# Reading a minibinder interface with Trm112, one swap at a time

The target is a Trm112 family protein from Thermoprotei: MRYALLNLLACPMCKEFPLKLYVFEKKLLDKKFKVQTPFCDLYCGLKSKYIKEVKREELNCAECVRIDIISGVIICPRCGRWYPIIDSIPWMYPDARRKHPRIKSKEEEFIRKYWDVLPQEVKSKVDVRPE

The starting design is a 94-residue minibinder: QQFSPEGFRLEMSEKPTKKIQYAYYEVEYLADAAFANRAKSNEEVLRKMKRYLKKLGYKNVKIDPKNSILTVYQGDDEGDESGPRVTLDLSYSQ

Modelled complex:
Amino acid sequence: MRYALLNLLACPMCKEFPLKLYVFEKKLLDKKFKVQTPFCDLYCGLKSKYIKEVKREELNCAECVRIDIISGVIICPRCGRWYPIIDSIPWMYPDARRKHPRIKSKEEEFIRKYWDVLPQEVKSKVDVRPE
Amino acid sequence: QQFSPEGFRLEMSEKPTKKIQYAYYEVEYLADAAFANRAKSNEEVLRKMKRYLKKLGYKNVKIDPKNSILTVYQGDDEGDESGPRVTLDLSYSQ
């Protein structure tokens, strides 16, 4: 997942935007991008600020788009629901879909694997504890 | 690859170039987030995906909103359908 994808995402339950992002693992892609600065329309995920609140000289969007977020968690600031980033893919399922055993199992595996780096606001909401 | 209960079909030409392989991953990320997208329709999702891909430098991206299809072509010239491609079909997500 790239930081810029936050501009396309909303909470699948309450439709809140922008979403909060915590990055646990990332890699730099071995490819250069010719992109405009600012790259994002509304929200700078890297700075956690709206684009209009960031000085242009503080943006390095050509380097930002090279960052692939491998793992992390996305949090709705309105309802507090959390959504994992697993193997570079945000799992943005609504509640009814998250009950599916395959999805539930994968999300529980994520919680156990990253427990030590989870924000407290996620830890307080999960039923699964680390072994 | 990516599991989705709604499902979508994502296809890539055999023997893809690095450009097309990177396009496949970008389209896969966008498709996996489609129901969490700020858009209200498959057409709006496809328009946003196309805009995003063009901003990353994929110059030859076509959408077919009626059939919920997006295609990324190897060539940079609009209308050049030669070479490897990536095709996303969101109609399975309905």
């Amino acid at each position: 997942m790239r930081y810029a994808l936050l501009n396309l995402l909303a909470c699948p339950m309450c439709k809140e935007f922008p979403l909060k992002l915590y990055v646990f693992e990332k890699k730099l892609l071995d490819k250069k991008f010719k992109v405009q600065t600012p790259f994002c329309d509304l929200y700078c995920g890297l700075k956690s600020k709206y684009i209009k609140e960031v000085k242009r000289e503080e943006l390095n969007c050509a380097e930002c788009v090279r960052i692939d977020i491998i793992s992390g968690v996305i949090i709705c600031p309105r309802c507090g629901r959390w959504y994992p980033i697993i193997d570079s893919i945000p799992w943005m399922y609504p509640d009814a879909r998250r009950k599916h055993p395959r999805i539930k199992s994968k999300e529980e595996e994520f919680i156990r694997k990253y427990w030590d780096v989870l924000p407290q606001e996620v830890k307080s909401k999960v039923d699964v504890r680390p072994e | 690859q990516q599991f989705s209960p709604e499902g979508f079909r994502l296809e890539m030409s055999e023997k893809p170039t690095k450009k097309i392989q990177y396009a496949y991953y970008e389209v896969e990320y966008l498709a996996d987030a489609a129901f969490a997208n700020r858009a209200k329709s498959n057409e709006e999702v496809l328009r946003k995906m196309k805009r995003y891909l063009k901003k990353l430098g994929y110059k030859n991206v076509k959408i077919d909103p009626k059939n919920s299809i997006l295609t990324v072509y190897q060539g940079d010239d609009e209308g050049d359908e030669s070479g490897p491609r990536v095709t996303l079909d969101l109609s399975y997500s309905q």

The site is built largely from target loops. The binder's first helix lies along the target's S88 to Y93 stretch, the loop after it meets target N7 to A10, and the second helix faces target F39 and D41. The binder's N-terminal loop reaches toward target R97.

All structures and binding effects here come from computation, not experiment. Each design makes one swap in the template, the best binder so far.

## 1. R38->Y

In simulations of the complex, the R38->Y variant is predicted to bind about as favorably as the template, which stays. In the loop after helix 1, arginine hydrogen-bonds to the backbone of target N7 and L8 and lies against L8, L9, A10 and F17. Tyrosine engages only target L8, and the contacts don't explain why that costs so little.

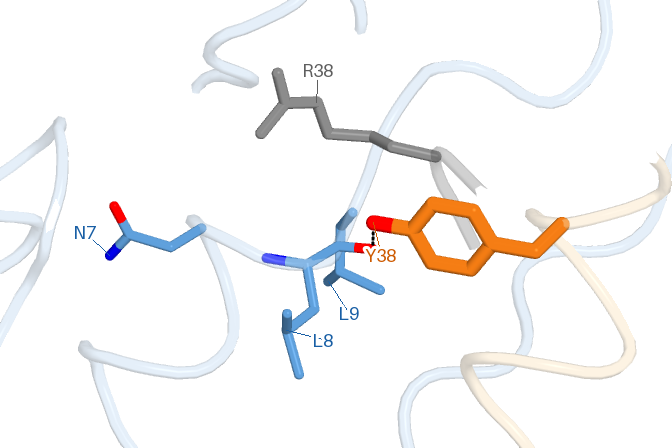
R38->Y near target N7, L8 and L9, with the old binder overlaid on the new pose (old side chain gray, new orange, target blue). These views use one predicted model apiece and draw its polar contacts as dashes; the discussion ignores those that don't recur across predictions.

## 2. A36->M

With A36->M, the binder is predicted to bind much as before, so the template is unchanged. This helix 1 alanine touches target M92 and shares a backbone hydrogen bond with target A10. Methionine loses the bond but reaches target Y93, perhaps an even trade.

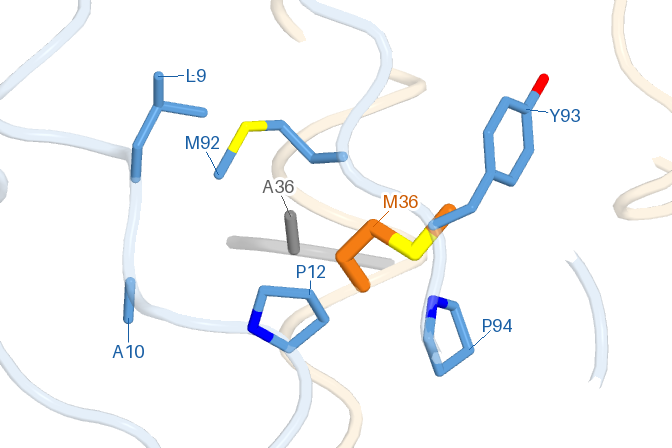
A36->M beside target A10, M92 and Y93.

## 3. Y52->E

Y52->E makes modelled binding far worse. The helix 2 tyrosine rests against target F39, whereas the glutamate variant cannot be placed reliably on the target. A charged carboxylate is probably a poor substitute for an aromatic ring beside phenylalanine.

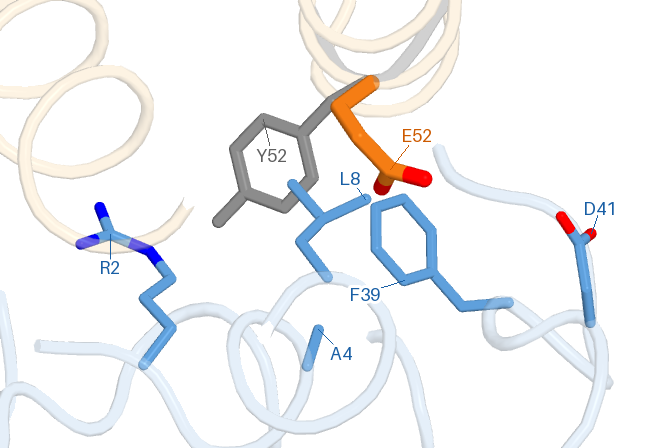
Y52->E overlaid on the earlier design's pose, near target L8, F39 and D41.

## 4. D32->H

The D32->H variant is computed to bind far more favorably and becomes the template. On helix 1, aspartate touches only target I89, while histidine spans I89 and Y93. Its ring plausibly suits these greasy and aromatic neighbors better than a short acid does. Binder P5 also gains a backbone hydrogen bond to target R97, and binder E6 gains contact with target Y93 and a salt bridge to R102.

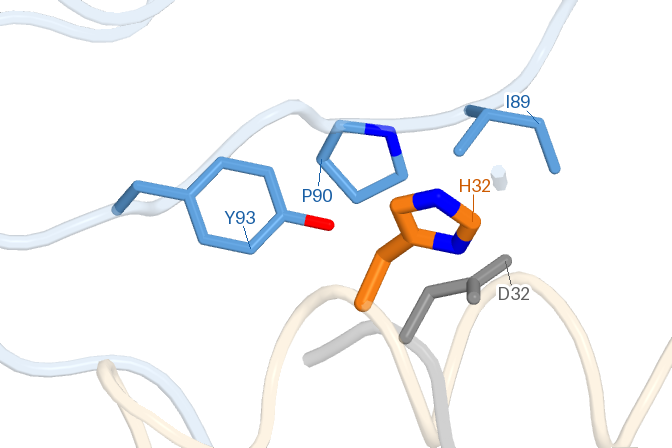
D32->H beside target I89, P90 and Y93.

## 5. A36->V

Carrying A36->V, the binder is expected to bind far less readily. In the new template, alanine nestles against target P12 and M92 and bonds to the A10 backbone. Valine keeps only M92, and nearby binder R38 lets go of target L8. The branched side chain may push this segment out of position.

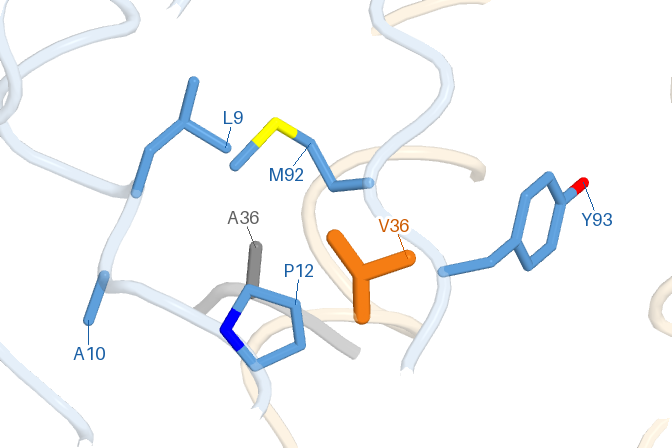
A36->V beside target A10, P12 and M92.

## 6. A36->E

A36->E weakens predicted binding. Glutamate preserves the target A10 bond and M92 contact but loses P12, and binder E6 parts from target Y93 and R102. New contacts elsewhere do not compensate, possibly because a charge is unwelcome in this nonpolar spot.

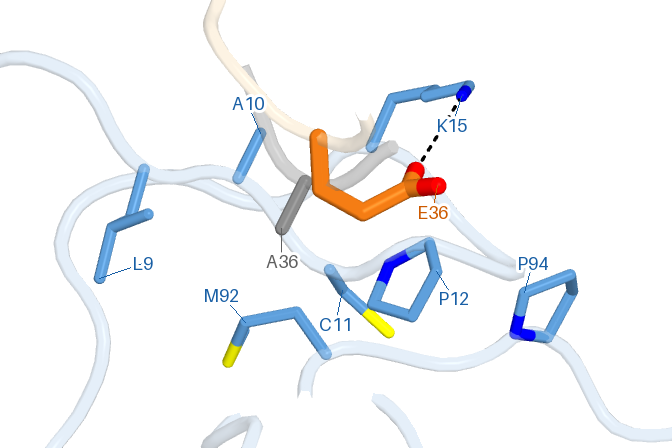
A36->E among target A10, P12, K15 and M92.

## 7. A36->L

In the modelled complex, the A36->L variant binds far less favorably than the template. Leucine touches target M92 and Y93 but gives up A10 and P12. Methionine makes the same contacts without penalty in the earlier template, so these alone don't explain the drop.

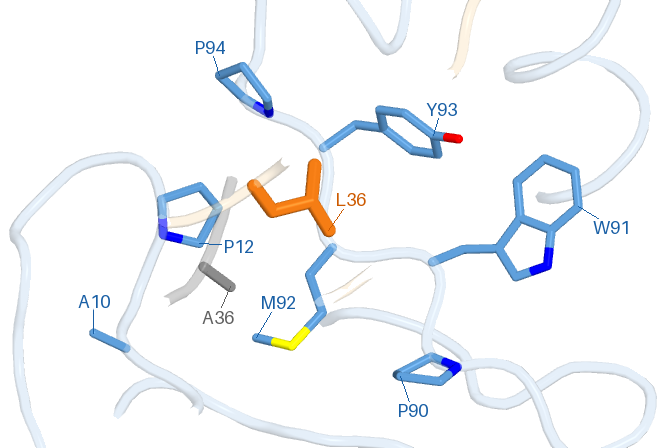
A36->L among target A10, P12, M92 and Y93.

## 8. A36->T

With A36->T, the binder is predicted to bind less readily. Threonine retains only target M92, and binder R38 loses its packing against target L8, L9 and A10. As with valine, branching close to the backbone seems to disturb the binder's adjoining loop.

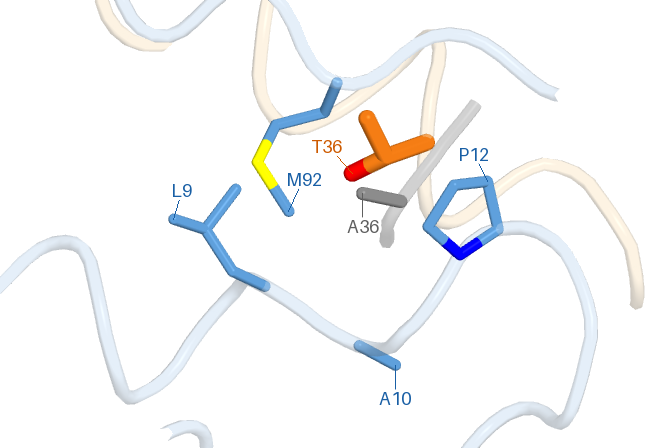
A36->T beside target L9, A10, P12 and M92.

## 9. A36->W

A36->W makes computed binding far worse. Tryptophan holds none of alanine's contacts and finds no stable replacement, while neighboring binder F35 loses target Y93 and P94. The double ring is probably too large for the space.

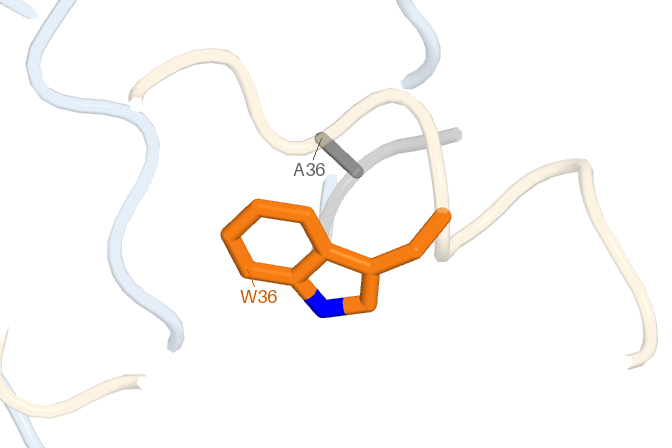
A36->W with the old binder overlaid on the new pose and no target residue near enough to draw.

## 10. H32->T

The H32->T variant is predicted to bind far less favorably than the template. Threonine keeps target I89 and adds a hydrogen bond to the P90 backbone, but no longer reaches Y93. Binder P5 also loses its bond to target R97. The new hydrogen bond apparently cannot replace what the ring provides.

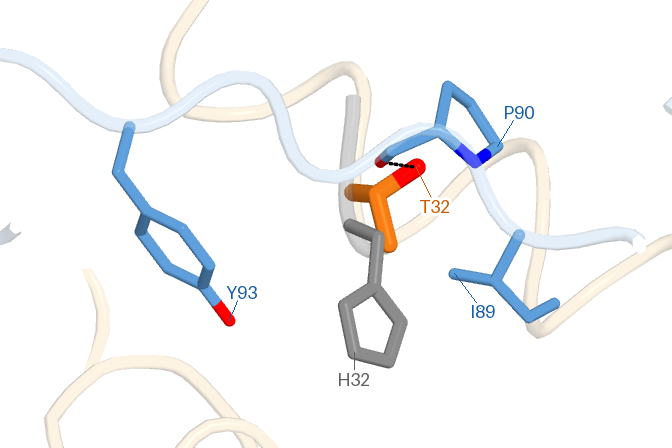
H32->T beside target I89, P90 and Y93.

## 11. L56->D

Given L56->D, the binder is expected to bind less readily. The helix 2 leucine sits against a hydrophobic cluster of target F33, F39 and V65. Aspartate exchanges that for a salt bridge with target R2, and binder Y52 loses target F39. The nonpolar packing appears to be worth more than the charge pair.

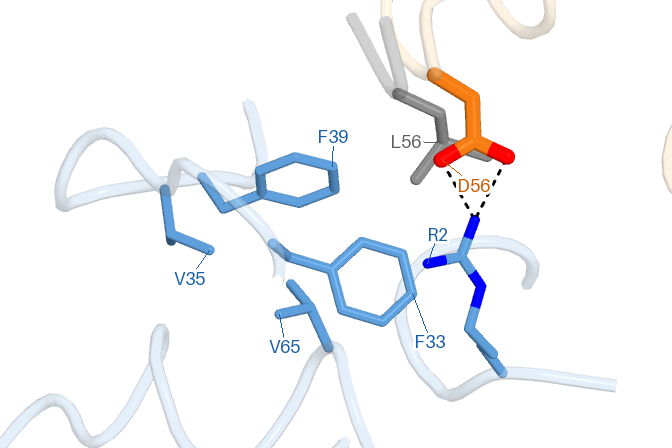
L56->D among target R2, F33, F39 and V65.

## 12. A33->H

A33->H sharply worsens predicted binding. This helix 1 alanine only grazes target L5, L9 and M92, whereas histidine presses against L5, L9 and P90. More contact need not help: a bulky, polar ring may crowd this hydrophobic patch.

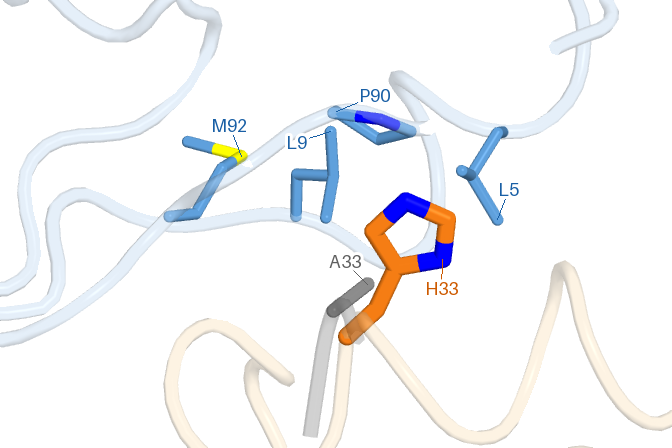
A33->H among target L5, L9, P90 and M92.

## 13. F35->E

The F35->E variant is predicted to bind more favorably and becomes the template, with H32 retained. On helix 1, phenylalanine touches target Y93, P94 and R97. Glutamate gives up Y93 but adds a salt bridge with R97, a likely source of the gain. Binder H32 also picks up contact with target W91 and hydrogen bonds to Y93 and the M92 backbone.

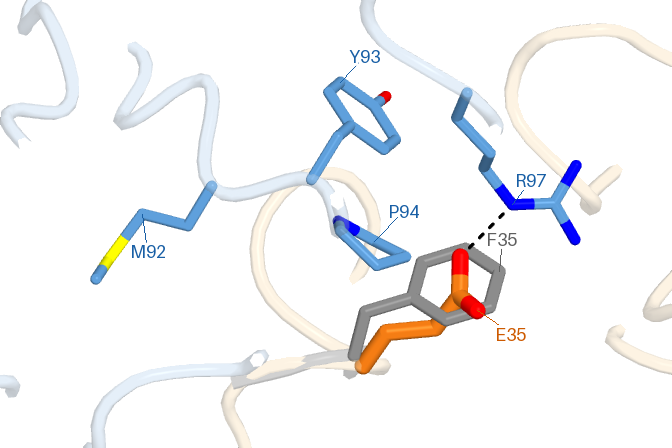
F35->E beside target Y93, P94 and R97.

## 14. E6->D

With E6->D, the binder is modelled to bind less readily. From the N-terminal loop, glutamate touches target Y93 and forms a salt bridge with target R102. Aspartate has the same charge but merely brushes target Y93 and R97, suggesting that reach matters here.

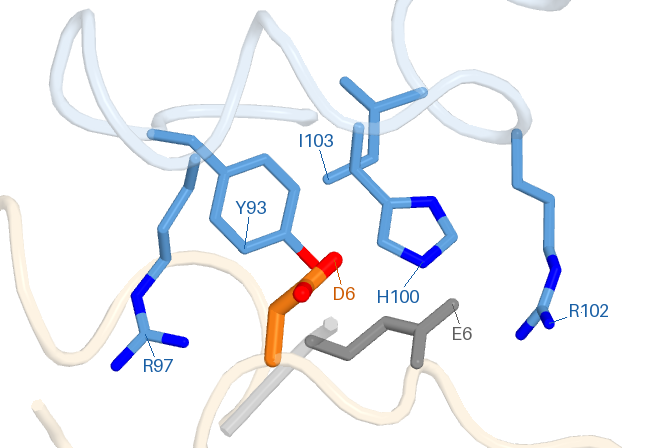
E6->D near target Y93, R97 and R102.

## 15. E28->W

E28->W makes computed binding worse. Either side chain touches target I89 from helix 1, but the neighbors change: binder Y25 gains contacts, binder Y29 loses target S88 and I89, and binder H32 loses its bond to target M92. The large ring may shift how the helix sits.

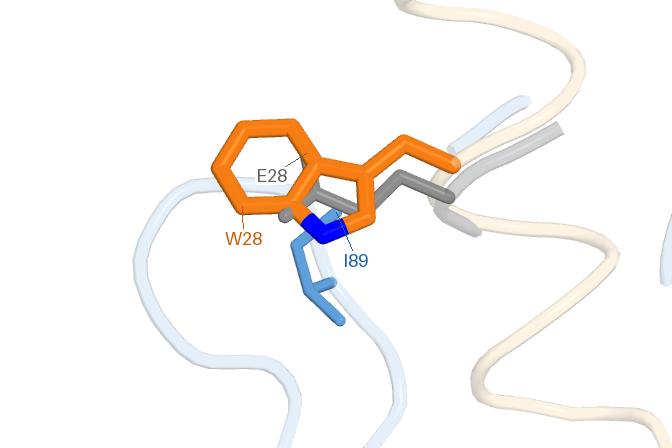
E28->W beside target I89.

## 16. R38->K

In the modelled complex, the R38->K variant binds far less favorably. Lysine reproduces arginine's contacts with target N7 to A10 and F17, and the only loss is between binder Y52 and target L5. The contacts don't account for so large a drop, especially as tyrosine is tolerated in the starting design.

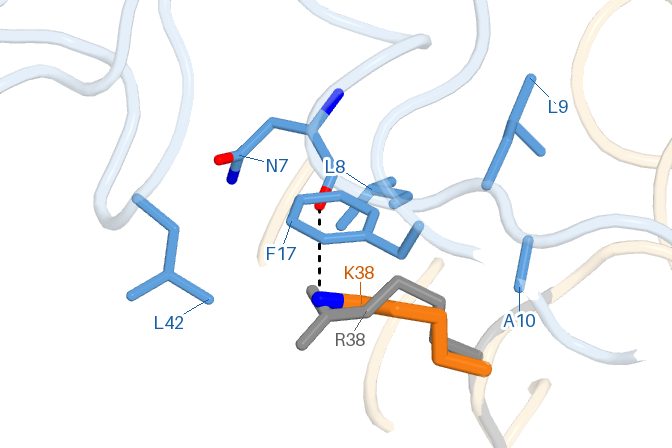
R38->K among target N7, L8, L9, A10 and F17.

## 17. P5->V

Carrying P5->V, the binder is predicted to bind less readily. Valine still touches target H100 and R102 but lacks the backbone hydrogen bond to R97, and binder H32 and A33 lose target M92. Proline's rigidity may hold the binder's N-terminal loop in a useful shape.

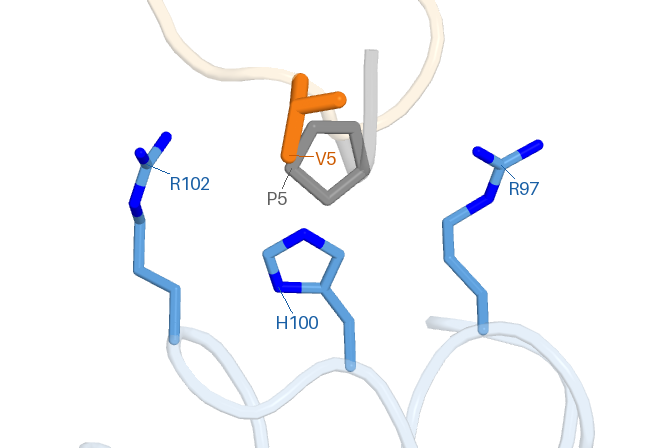
P5->V beside target R97, H100 and R102.

## 18. H32->Q

H32->Q makes modelled binding far worse. Glutamine keeps target I89 and the hydrogen bond to Y93, but loses W91 and the M92 backbone bond. Binder E6 also separates from target Y93 and R102. Histidine's flat shape seems to matter beyond its ability to hydrogen-bond.

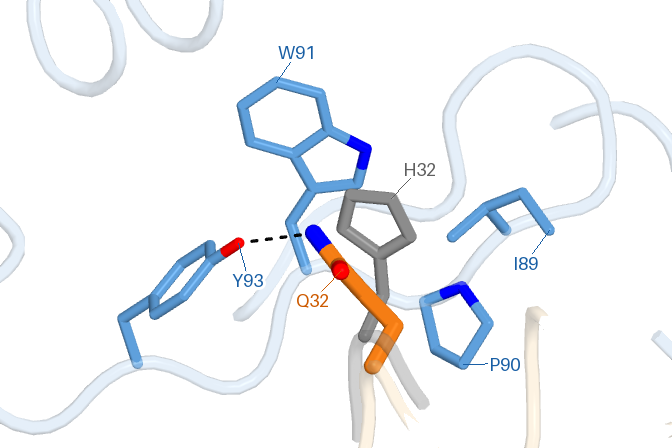
H32->Q beside target I89, W91 and Y93.

## 19. Y29->Q

The Y29->Q variant is computed to bind more favorably and becomes the template. The helix 1 tyrosine lies against target M1, S88, I89 and P90. Glutamine keeps I89 and P90 and hydrogen-bonds to the S88 backbone, so its amide may suit this loop better than a bulky ring. Binder L56 meanwhile trades target F33 for R2.

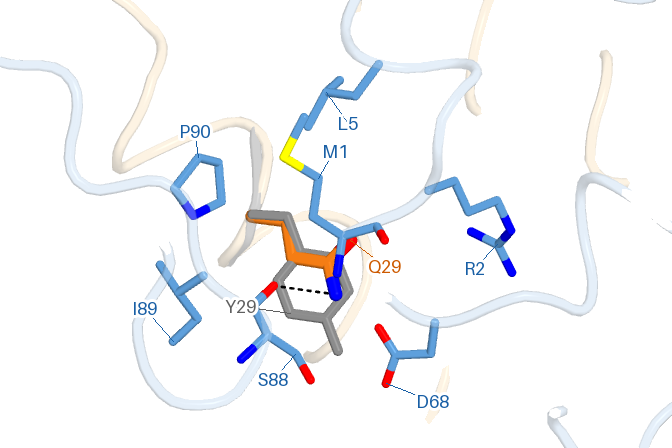
Y29->Q among target M1, S88, I89 and P90.

## What this target wants

The best design combines Y29->Q, D32->H and F35->E, and is predicted to bind far better than the start, with a confidently modelled interface: QQFSPEGFRLEMSEKPTKKIQYAYYEVEQLAHAAEANRAKSNEEVLRKMKRYLKKLGYKNVKIDPKNSILTVYQGDDEGDESGPRVTLDLSYSQ

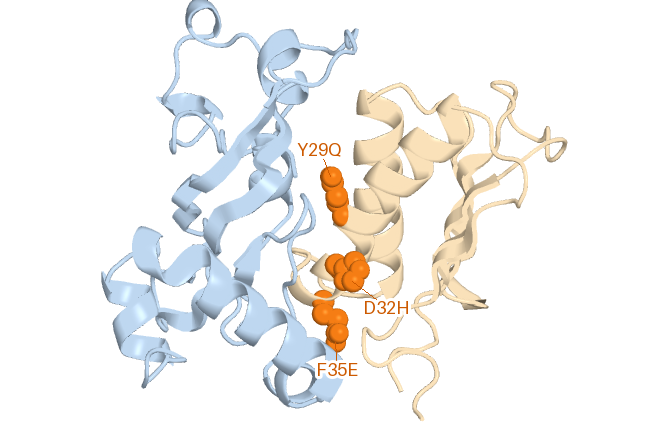
The final complex, with the target pale blue, the binder pale orange and the side chains that differ from the start as orange spheres.

The predictions favor a first helix that matches both the backbone and the side chains of target S88 to R97. That means glutamine at binder position 29 to bond with target S88, histidine at 32 to span target I89 to Y93, and glutamate at 35 to pair with target R97. Aspartate, threonine and glutamine all fare far worse at 32. Binder positions 33 and 36 are best left as alanine: histidine is costly at 33, and of the replacements tried at 36, only methionine breaks even, in the starting design.

Around that helix, the models favor binder Y52 and L56 against target F39, where acidic swaps do poorly. They also prefer binder P5 and the full-length acid E6 near target R97 and R102, arginine over lysine at binder 38, and glutamate over tryptophan at binder 28. They argue against adding bulk just to gain contact, and against assuming that a swap is harmless because it keeps the charge.